The target was a GatB/YqeY domain-containing protein from the Terrabacteria group, possibly a single domain of a longer chain.

Target sequence: MSQIVETITSQWKDAMKSGDALRKETLSSLRAAIKKAEIDARTGIELDETARQVIIDKEAKKRRESIEEYTKANRIDLADKEKAELEIIAEFLPQQMNDDELLVIVRDSISEVGAASAKEMGKVMGVLVPKIAGRADGKKASNLVKELLSQ

The starting design was a 66-residue minibinder with three helices: SLDDELRDKLIDFLEERVSDDSDEDDFYNIFGIFYNEAMDRYDDSNAPILAYVIFKQYYRERKRSR

The predicted pose of the binder on its target:
Amino acid sequence: MSQIVETITSQWKDAMKSGDALRKETLSSLRAAIKKAEIDARTGIELDETARQVIIDKEAKKRRESIEEYTKANRIDLADKEKAELEIIAEFLPQQMNDDELLVIVRDSISEVGAASAKEMGKVMGVLVPKIAGRADGKKASNLVKELLSQ
Amino acid sequence: SLDDELRDKLIDFLEERVSDDSDEDDFYNIFGIFYNEAMDRYDDSNAPILAYVIFKQYYRERKRSR
């Protein structure tokens, strides 16, 4: 069983015991999102840890977008709830990379594959994504790979 | 949940090009073509990472089924 899923489940049980309704609800939503993604994959195989990190990051992004929308609508009460949920979700995300760290990892991934051209894009992403999932912007990362492989 | 359009397009792309004779290198090369030719149409900043997740799950299932 995944360490992330075990941690989420353990904290969900603790939140039930302590009566922390917001935390319980938020962690239940994370568990449901991971389960739904497994069902949508239609493979019968559990997601790996990289995929779980991607799902958690996507749930965080949804909250960031909702905060922006509620703020523009002057619904600060709803924006504040989304912020509190985001803080809980963020506990399960690894430390985010800056641009310099991302570039180093992209270059290391290209070197690890021995990639010389765009033909190796798939192999490079296969090495790169597990290192950056939940930690960096996917478009930024893939664009860097394309640029470096086109040089 | 995962992007249903990305999933459908990537799965169709793989099904059209992989065969029972395809090895691991073939799978990754075909996936790389999807990245180079199709990924730009997806504005979601997570789409390239989600595509890998979809691809990896497809590869694992295909390997298990053989």
């Amino acid at each position: 069983m995944s360490q992330i899923v075990e941690t989420i489940t353990s904290q969900w049980k603790d939140a039930m015991k302590s009566g922390d309704a917001l935390r319980k609800e938020t962690l239940s939503s994370l568990r449901a999102a991971i389960k739904k993604a497994e069902i949508d994959a239609r493979t019968g195989i559990e997601l790996d840890e990289t995929a779980r990190q991607v799902i958690i990051d996507k749930e965080a992004k949804k909250r960031r977008e909702s905060i922006e929308e509620y703020t523009k609508a002057n619904r600060i009460d709803l924006a504040d709830k989304e912020k509190a949920e985001l803080e809980i979700i963020a506990e399960f995300l690894p430390q985010q990379m800056n641009d310099d760290e991302l570039l180093v990892i992209v270059r290391d991934s290209i070197s690890e594959v021995g990639a010389a051209s765009a033909k190796e894009m798939g192999k490079v992403m296969g090495v790169l994504v597990p290192k950056i999932a939940g930690r960096a912007d996917g478009k930024k990362a893939s664009n860097l790979v394309k640029e470096l492989l086109s040089q | 949940s995962l992007d249903d359009e990305l999933r459908d397009k990537l799965i169709d792309f793989l099904e059209e090009r992989v065969s029972d004779d395809s090895d691991e290198d073939d799978f990754y090369n075909i996936f790389g073509i999807f990245y180079n030719e199709a990924m730009d149409r997806y504005d979601d900043s997570n789409a390239p990472i989600l595509a890998y997740v979809i691809f990896k799950q497809y590869y694992r299932e295909r390997k298990r089924s053989r």

All structures and effects on binding described here were computed, and none has been tested by experiment.

The binder met the target mainly through helices 2 and 3 and the loop between them. On helix 2, Y28 and Y35 lay against the target's G122, K123, M121 and M125, while D25 and D40 formed salt bridges with target K123 and K146. In the loop, S45 made backbone hydrogen bonds with target G138 and K139, and D44 paired with target K61. Helix 3 began with P48, I49 and Y52 on a largely nonpolar target surface around V129 and G138, and ended with Q57, R60, E61 and R64 along the target's loop near T43 and I45. Each mutant was built on the current lead, initially this design, and compared with it.

The first mutant combined R7E, P48Y and Y52F, and predicted binding fell sharply. Binder R7 had only grazed target D40 and A41, whereas P48 had nestled against target G138, K139 and S142, and Y52 had covered G126, V129 and P130. The mutant could not be placed reliably on the target. A bulky ring may have fitted poorly in proline's place, but the three swaps could not be judged separately.

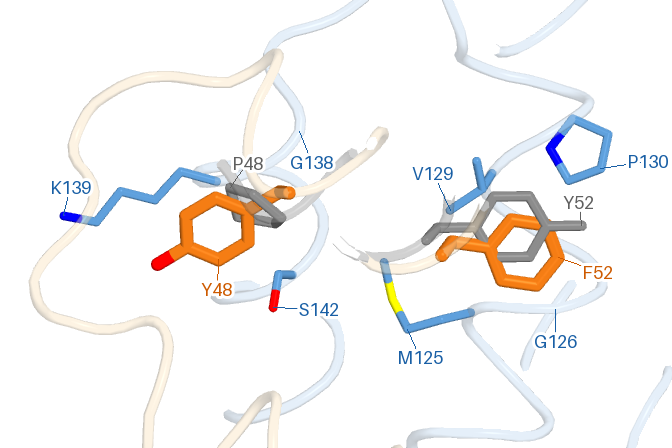
Y52F and P48Y near target V129, P130, G138 and S142, with old side chains gray, new ones orange and target residues blue. Each close-up shows one of several predicted models, with close polar atoms joined by dashes; only those that persist from model to model count as bonds in the text.

Under Y28L, A38E and E61R, predicted binding was better. Binder E61 had touched only target T43, while the longer arginine also reached R42 and hydrogen-bonded to the backbone of A41. Binder L28 kept target K123 but left G122, and position 38 had no lasting contact either way. Elsewhere, binder D3 met target K58, and K56 and R60 paired with target D48, although a few contacts faded, including Q57's hydrogen bond to target T43. The arginine was a plausible but unproven contributor. This mutant became the current lead.

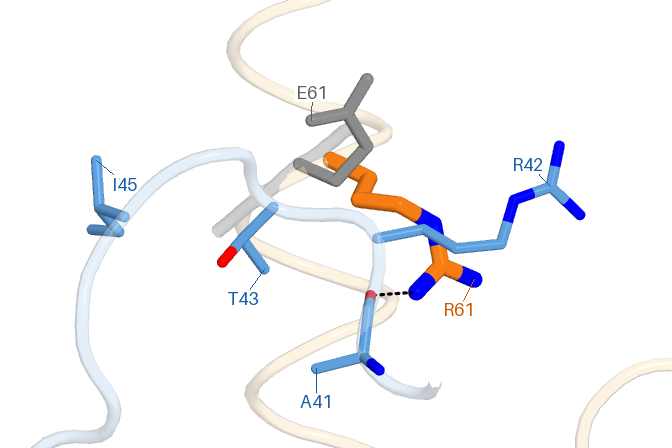
E61R beside target A41, R42, T43 and I45.

When N36Q and P48T were made, the binder was predicted to bind far worse. Its N36 had hydrogen-bonded to the backbone of target A118, and P48 had sat against G138, K139 and S142. No trustworthy pose emerged. Glutamine lengthens the reach of the amide, and threonine lacks the rigid ring that suits proline to the start of a helix, so either might have spoiled the fit.

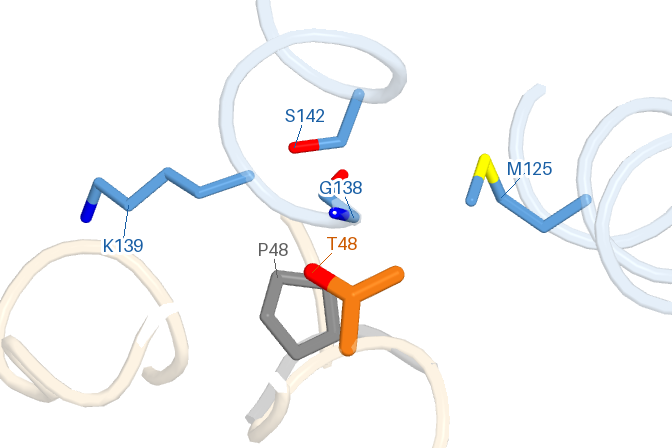
P48T beside target M125, G138, K139 and S142.

Here is what D25E, N36K and R60K did together: they lowered predicted affinity. Binder E25 gained a salt bridge with target K123, which the aspartate had scarcely reached, and K60 preserved the bridge to target D48. However, K36 lost the asparagine's hydrogen bond to target A118, and binder Q57 slipped off target T43. Those losses may have outweighed the new charge pair.

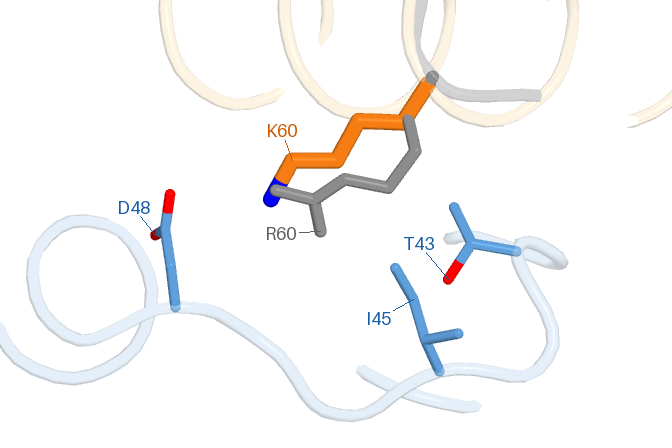
R60K beside target T43, I45 and D48.

With D43V, the binder's modelled hold loosened greatly. Both aspartate and valine merely brushed target K139, so the local contacts did not explain it. Farther away, binder D3, R7 and Q57 lost touch with target K58, D40 and T43, respectively. Valine may have changed the shape of the binder's loop and with it the seating of the helices.

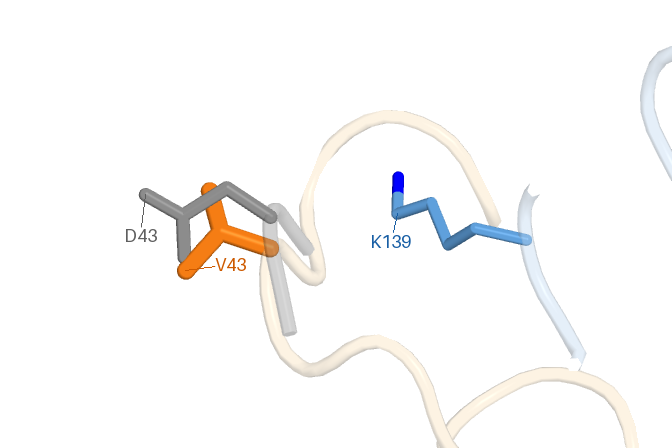
D43V near target K139.

The Q57M mutant underperformed the current lead in predicted binding. Glutamine had rested on target A41 and T43, and methionine kept A41 but traded T43 for L47. Binder R61 also lost its contacts with target A41 and R42, and R7 left target D40. This partly polar stretch of the target seemed to suit an amide better than a nonpolar chain of similar size.

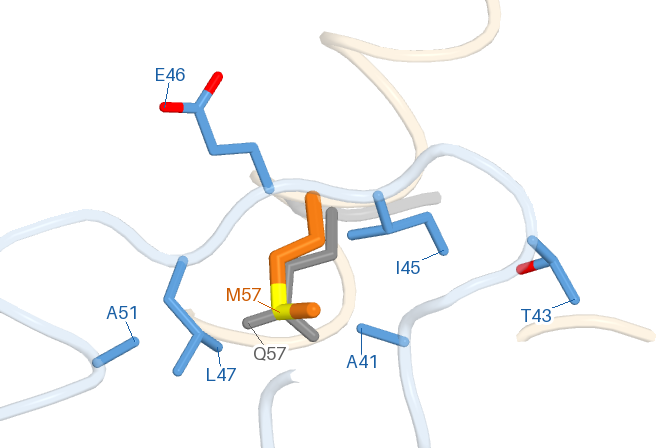
Q57M among target A41, T43, I45 and L47.

For F31Q with D44S, predicted binding went down steeply. Binder F31 had only skimmed target G122, and D44 had formed a salt bridge with target K61. The mutant had no dependable pose. Serine removed the charge needed for that bridge, and glutamine put a polar group where a hydrophobic ring may have supported the binder's fold. Either could have been responsible.

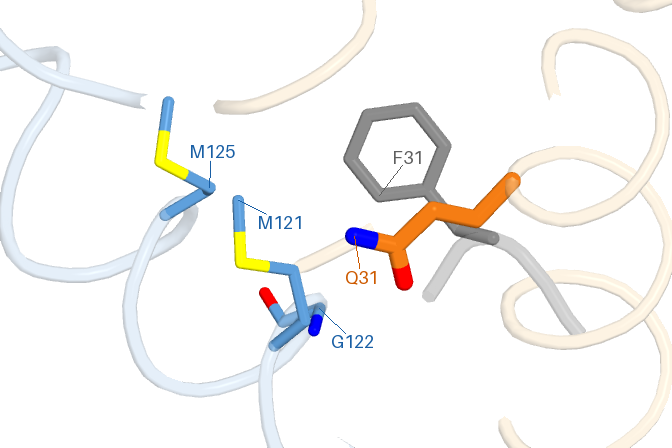
F31Q near target M121, G122 and M125, with the mutant laid onto the earlier design's pose.

Under D3N, binding was predicted to be much worse. The binder's aspartate had lain against target K58 in a salt bridge, but asparagine, nearly the same shape and uncharged, made no stable contact. Binder R7 also left target D40, and Q57 left target A41 and T43. Because this swap came alone, it suggested that the negative charge helped anchor the current lead.

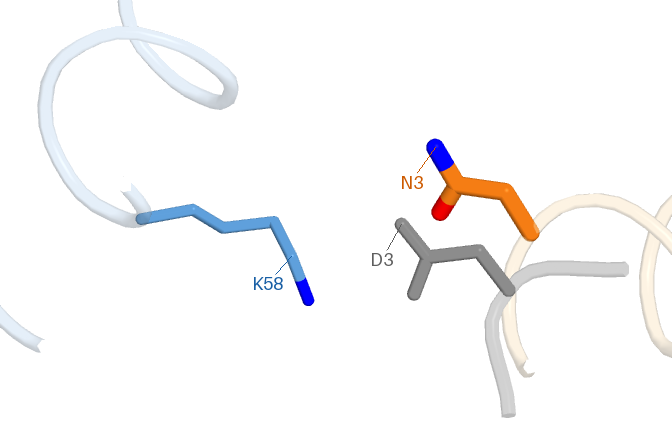
D3N near target K58.

With P48V and Y52F in place, the binder was expected to bind far less well. Binder P48 had fitted against target G138, K139 and S142, and Y52 against G126, V129 and P130, but the mutant found no convincing position. Tyrosine, threonine and valine at position 48 had now each accompanied a large drop, which cast suspicion on the loss of proline, though it was never replaced alone.

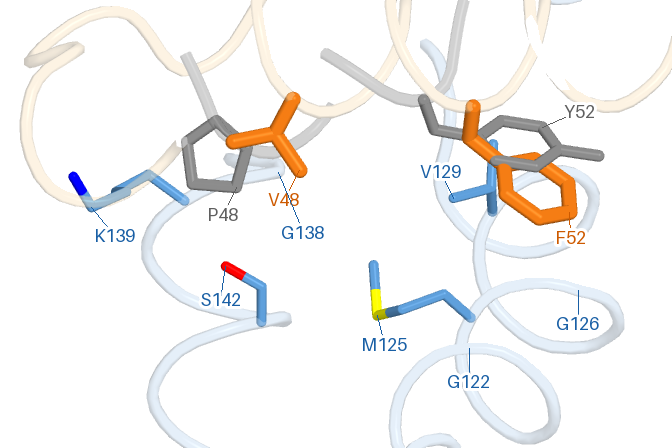
Y52F and P48V near target G126, V129, G138 and S142.

Together, R7E, I49E and Q57N cut predicted affinity drastically. Binder R7 had rested on target D40, I49 on V129, I132, A133 and G138, and Q57 on A41 and T43. The complex could not be modelled with confidence. Glutamate at position 7 might have repelled target D40, glutamate at 49 would have put a charge on a nonpolar patch, and asparagine might have been too short at 57.

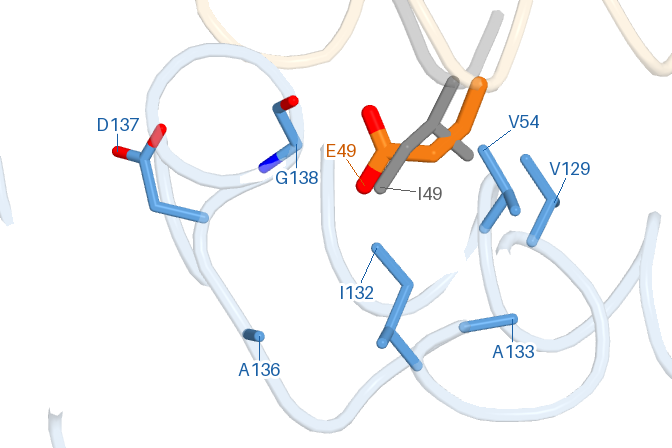
I49E among target V54, V129, I132, A133 and G138.

With F31L, the predicted hold on the target tightened. Leucine settled against target G122, which phenylalanine had hardly touched. Glycine has no side chain and leaves the helix backbone exposed, and the smaller, still hydrophobic leucine apparently fitted it more closely. The gain came even though binder R60 lost its salt bridge with target D48. The swap was carried into the current lead.

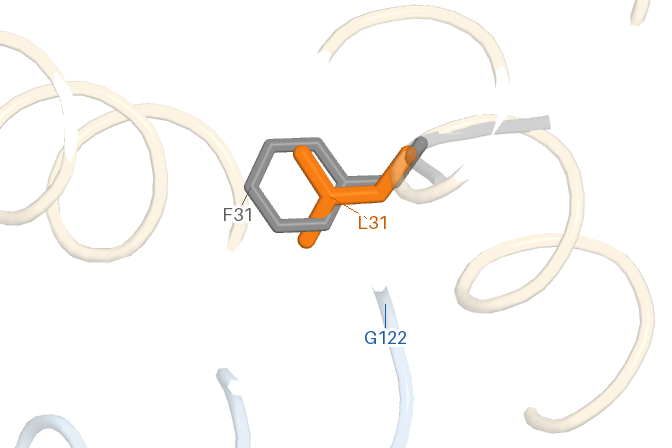
F31L beside target G122.

The mutant carrying I33D and I49Q outperformed the current lead in modelled binding. Binder position 33 had no persistent target contact before or after. At 49, glutamine kept target V129 and G138, exchanged I132 and A133 for V54, and added a hydrogen bond to the backbone of A136. Binder N46 also came to rest on target K58. A neutral side chain that could both pack and hydrogen-bond plausibly suited this site, though an indirect effect of D33 could not be excluded. Both swaps joined the current lead.

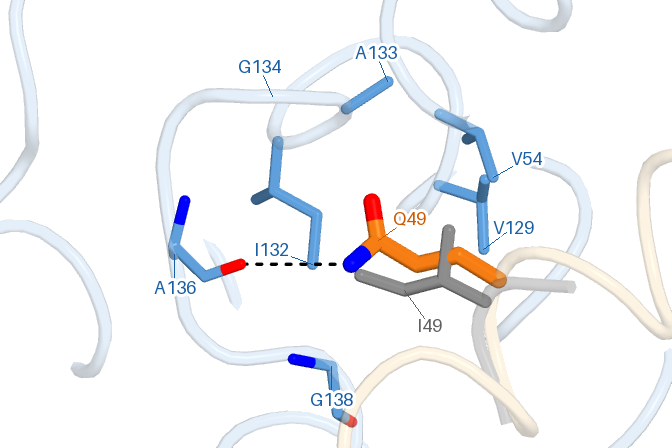
I49Q among target V54, V129, A136 and G138.

As for Y52I, predicted binding stayed about the same. Tyrosine had covered target G126, V129 and P130, whereas isoleucine sat on M125 and V129. Binder L28, S45 and K56 lost contacts with target G122, G138 and D48, respectively. An aromatic ring thus seemed optional here, hinting that Y52F had not been the main problem in earlier mutants. The current lead kept its tyrosine.

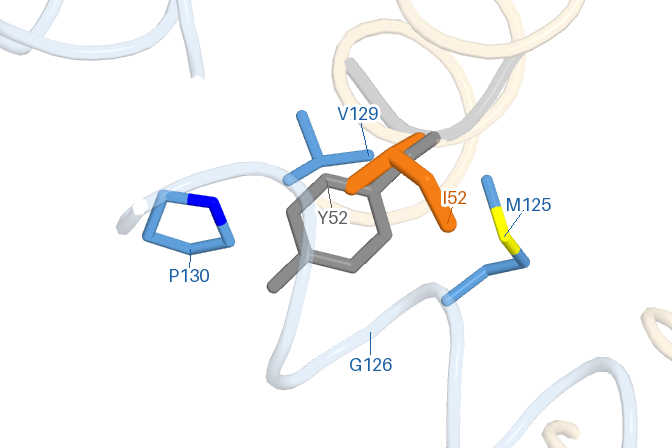
Y52I beside target M125, G126, V129 and P130.

Under R7W and D25R, computed binding was weaker. Binder R7 had packed against target D40 and hydrogen-bonded to its backbone, while tryptophan touched only A41. Binder D25 had lain against target K123, but arginine made no lasting contact, perhaps through repulsion between like charges. Binder R61 also lost target A41 and R42, and new contacts from Q57 to target L47 and R60 to target E46 apparently did not compensate.

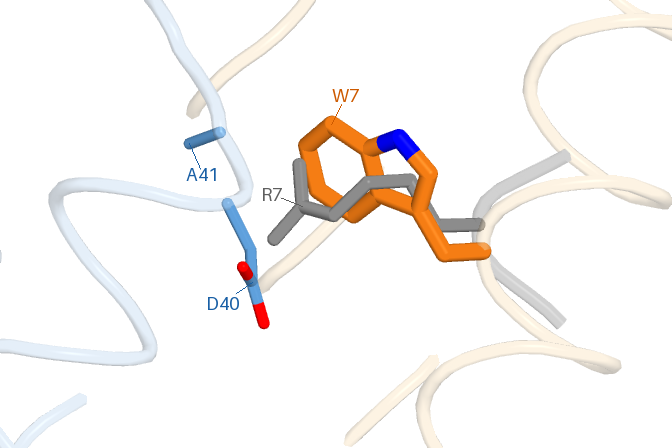
R7W beside target D40 and A41.

When S45D, P48Y and Q49F were introduced, the binder was predicted to bind much more weakly. Binder F49 spread over a nonpolar target patch including M125, V129 and I132, but gave up the hydrogen bond to A136. Binder Y48 left target G138 and K139 for M121 and K146. Binder D45 lost the backbone bond to target G138 and sat near the like-charged D137. Backbone bonds from binder Y35 to target K146 and Y42 to target K139 also disappeared. Extra packing seemingly could not replace the close backbone pairing.

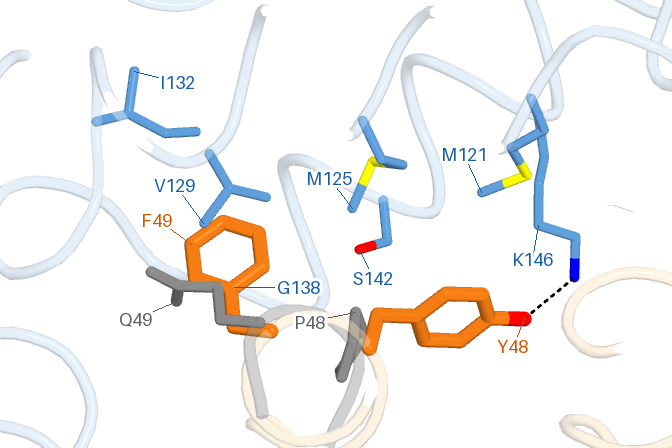
Q49F and P48Y near target M121, M125, V129, G138 and K146.

Y35A with D40E lowered predicted affinity by a wide margin. Binder A35 kept the backbone hydrogen bond to target K146 but lost tyrosine's packing on M121 and M125. Binder E40 retained the salt bridge with target K146 and added a backbone bond to K139. Elsewhere, binder L31 left target G122, and R7 lost its hydrogen bond to target D40. Uncovering the methionines was the likelier cause, although neither swap was tried alone.

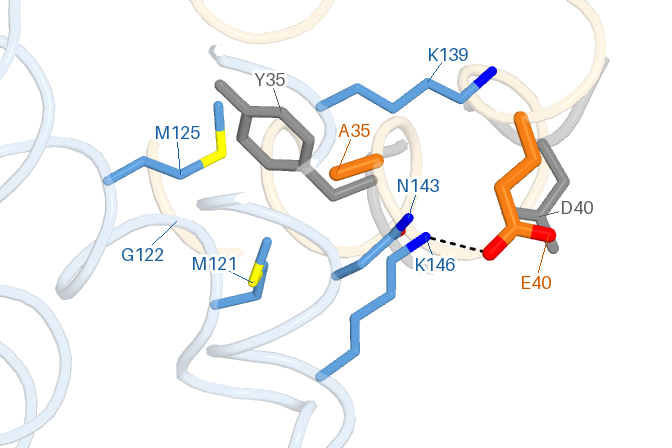
Y35A and D40E near target M121, M125, K139 and K146.

With D25N and Q57I, the modelled hold loosened. Binder N25 scarcely reached target K123, on which the aspartate had rested, and I57 kept target A41 but lost T43. Binder R7 and R61 came away from target D40 and R42, despite new contacts elsewhere with target K58, G134 and K139. As with methionine, a nonpolar residue at 57 seemed to unsettle this end of the interface, though D25N may have contributed.

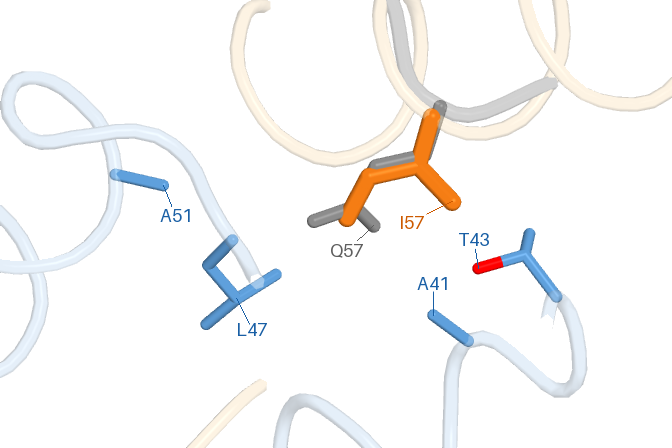
Q57I beside target A41, T43, L47 and A51.

The best design overall therefore carried Y28L, F31L, I33D, A38E, I49Q and E61R. It had a confidently modelled interface and was predicted to bind far better than the starting design.

Final sequence: SLDDELRDKLIDFLEERVSDDSDEDDFLNILGDFYNEEMDRYDDSNAPQLAYVIFKQYYRRRKRSR

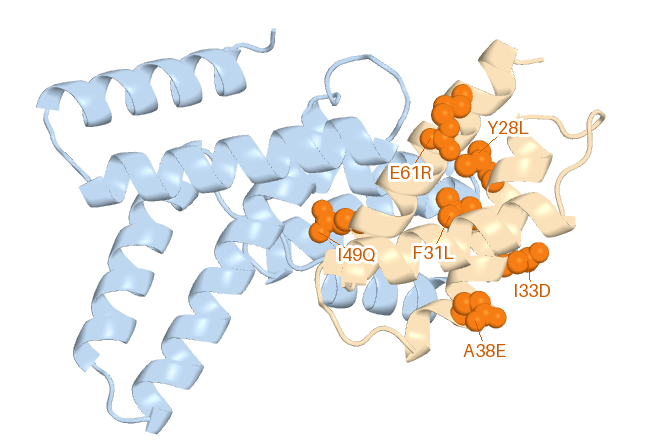
The final complex, with the target pale blue, the binder pale orange and side chains that differ from the start shown as orange spheres.

For this target, the predictions favored hydrophobic cover from the binder's helix 2, with leucine at 31 against target G122 and a large side chain such as Y35 over M121 and M125. They favored keeping the binder's loop, including D43 and the S45 backbone pairing with target G138 and K139, followed by the compact P48. The best design had glutamine at 49, reaching the backbone of target A136, while position 52 accepted tyrosine or isoleucine over target V129.

Around that center, the predictions favored acidic binder residues facing the target's lysines, most clearly D3 at K58 and less certainly D40 at K146 and D44 at K61. They also favored side chains able to hydrogen-bond, with binder N36 at target A118, and R7, Q57 and R61 along the target's stretch from D40 to T43. The changes to avoid were neutralizing D3, putting valine at 43 or making 57 nonpolar and, on the weaker evidence of combined swaps, replacing P48, shrinking Y35 or placing a charge at 49.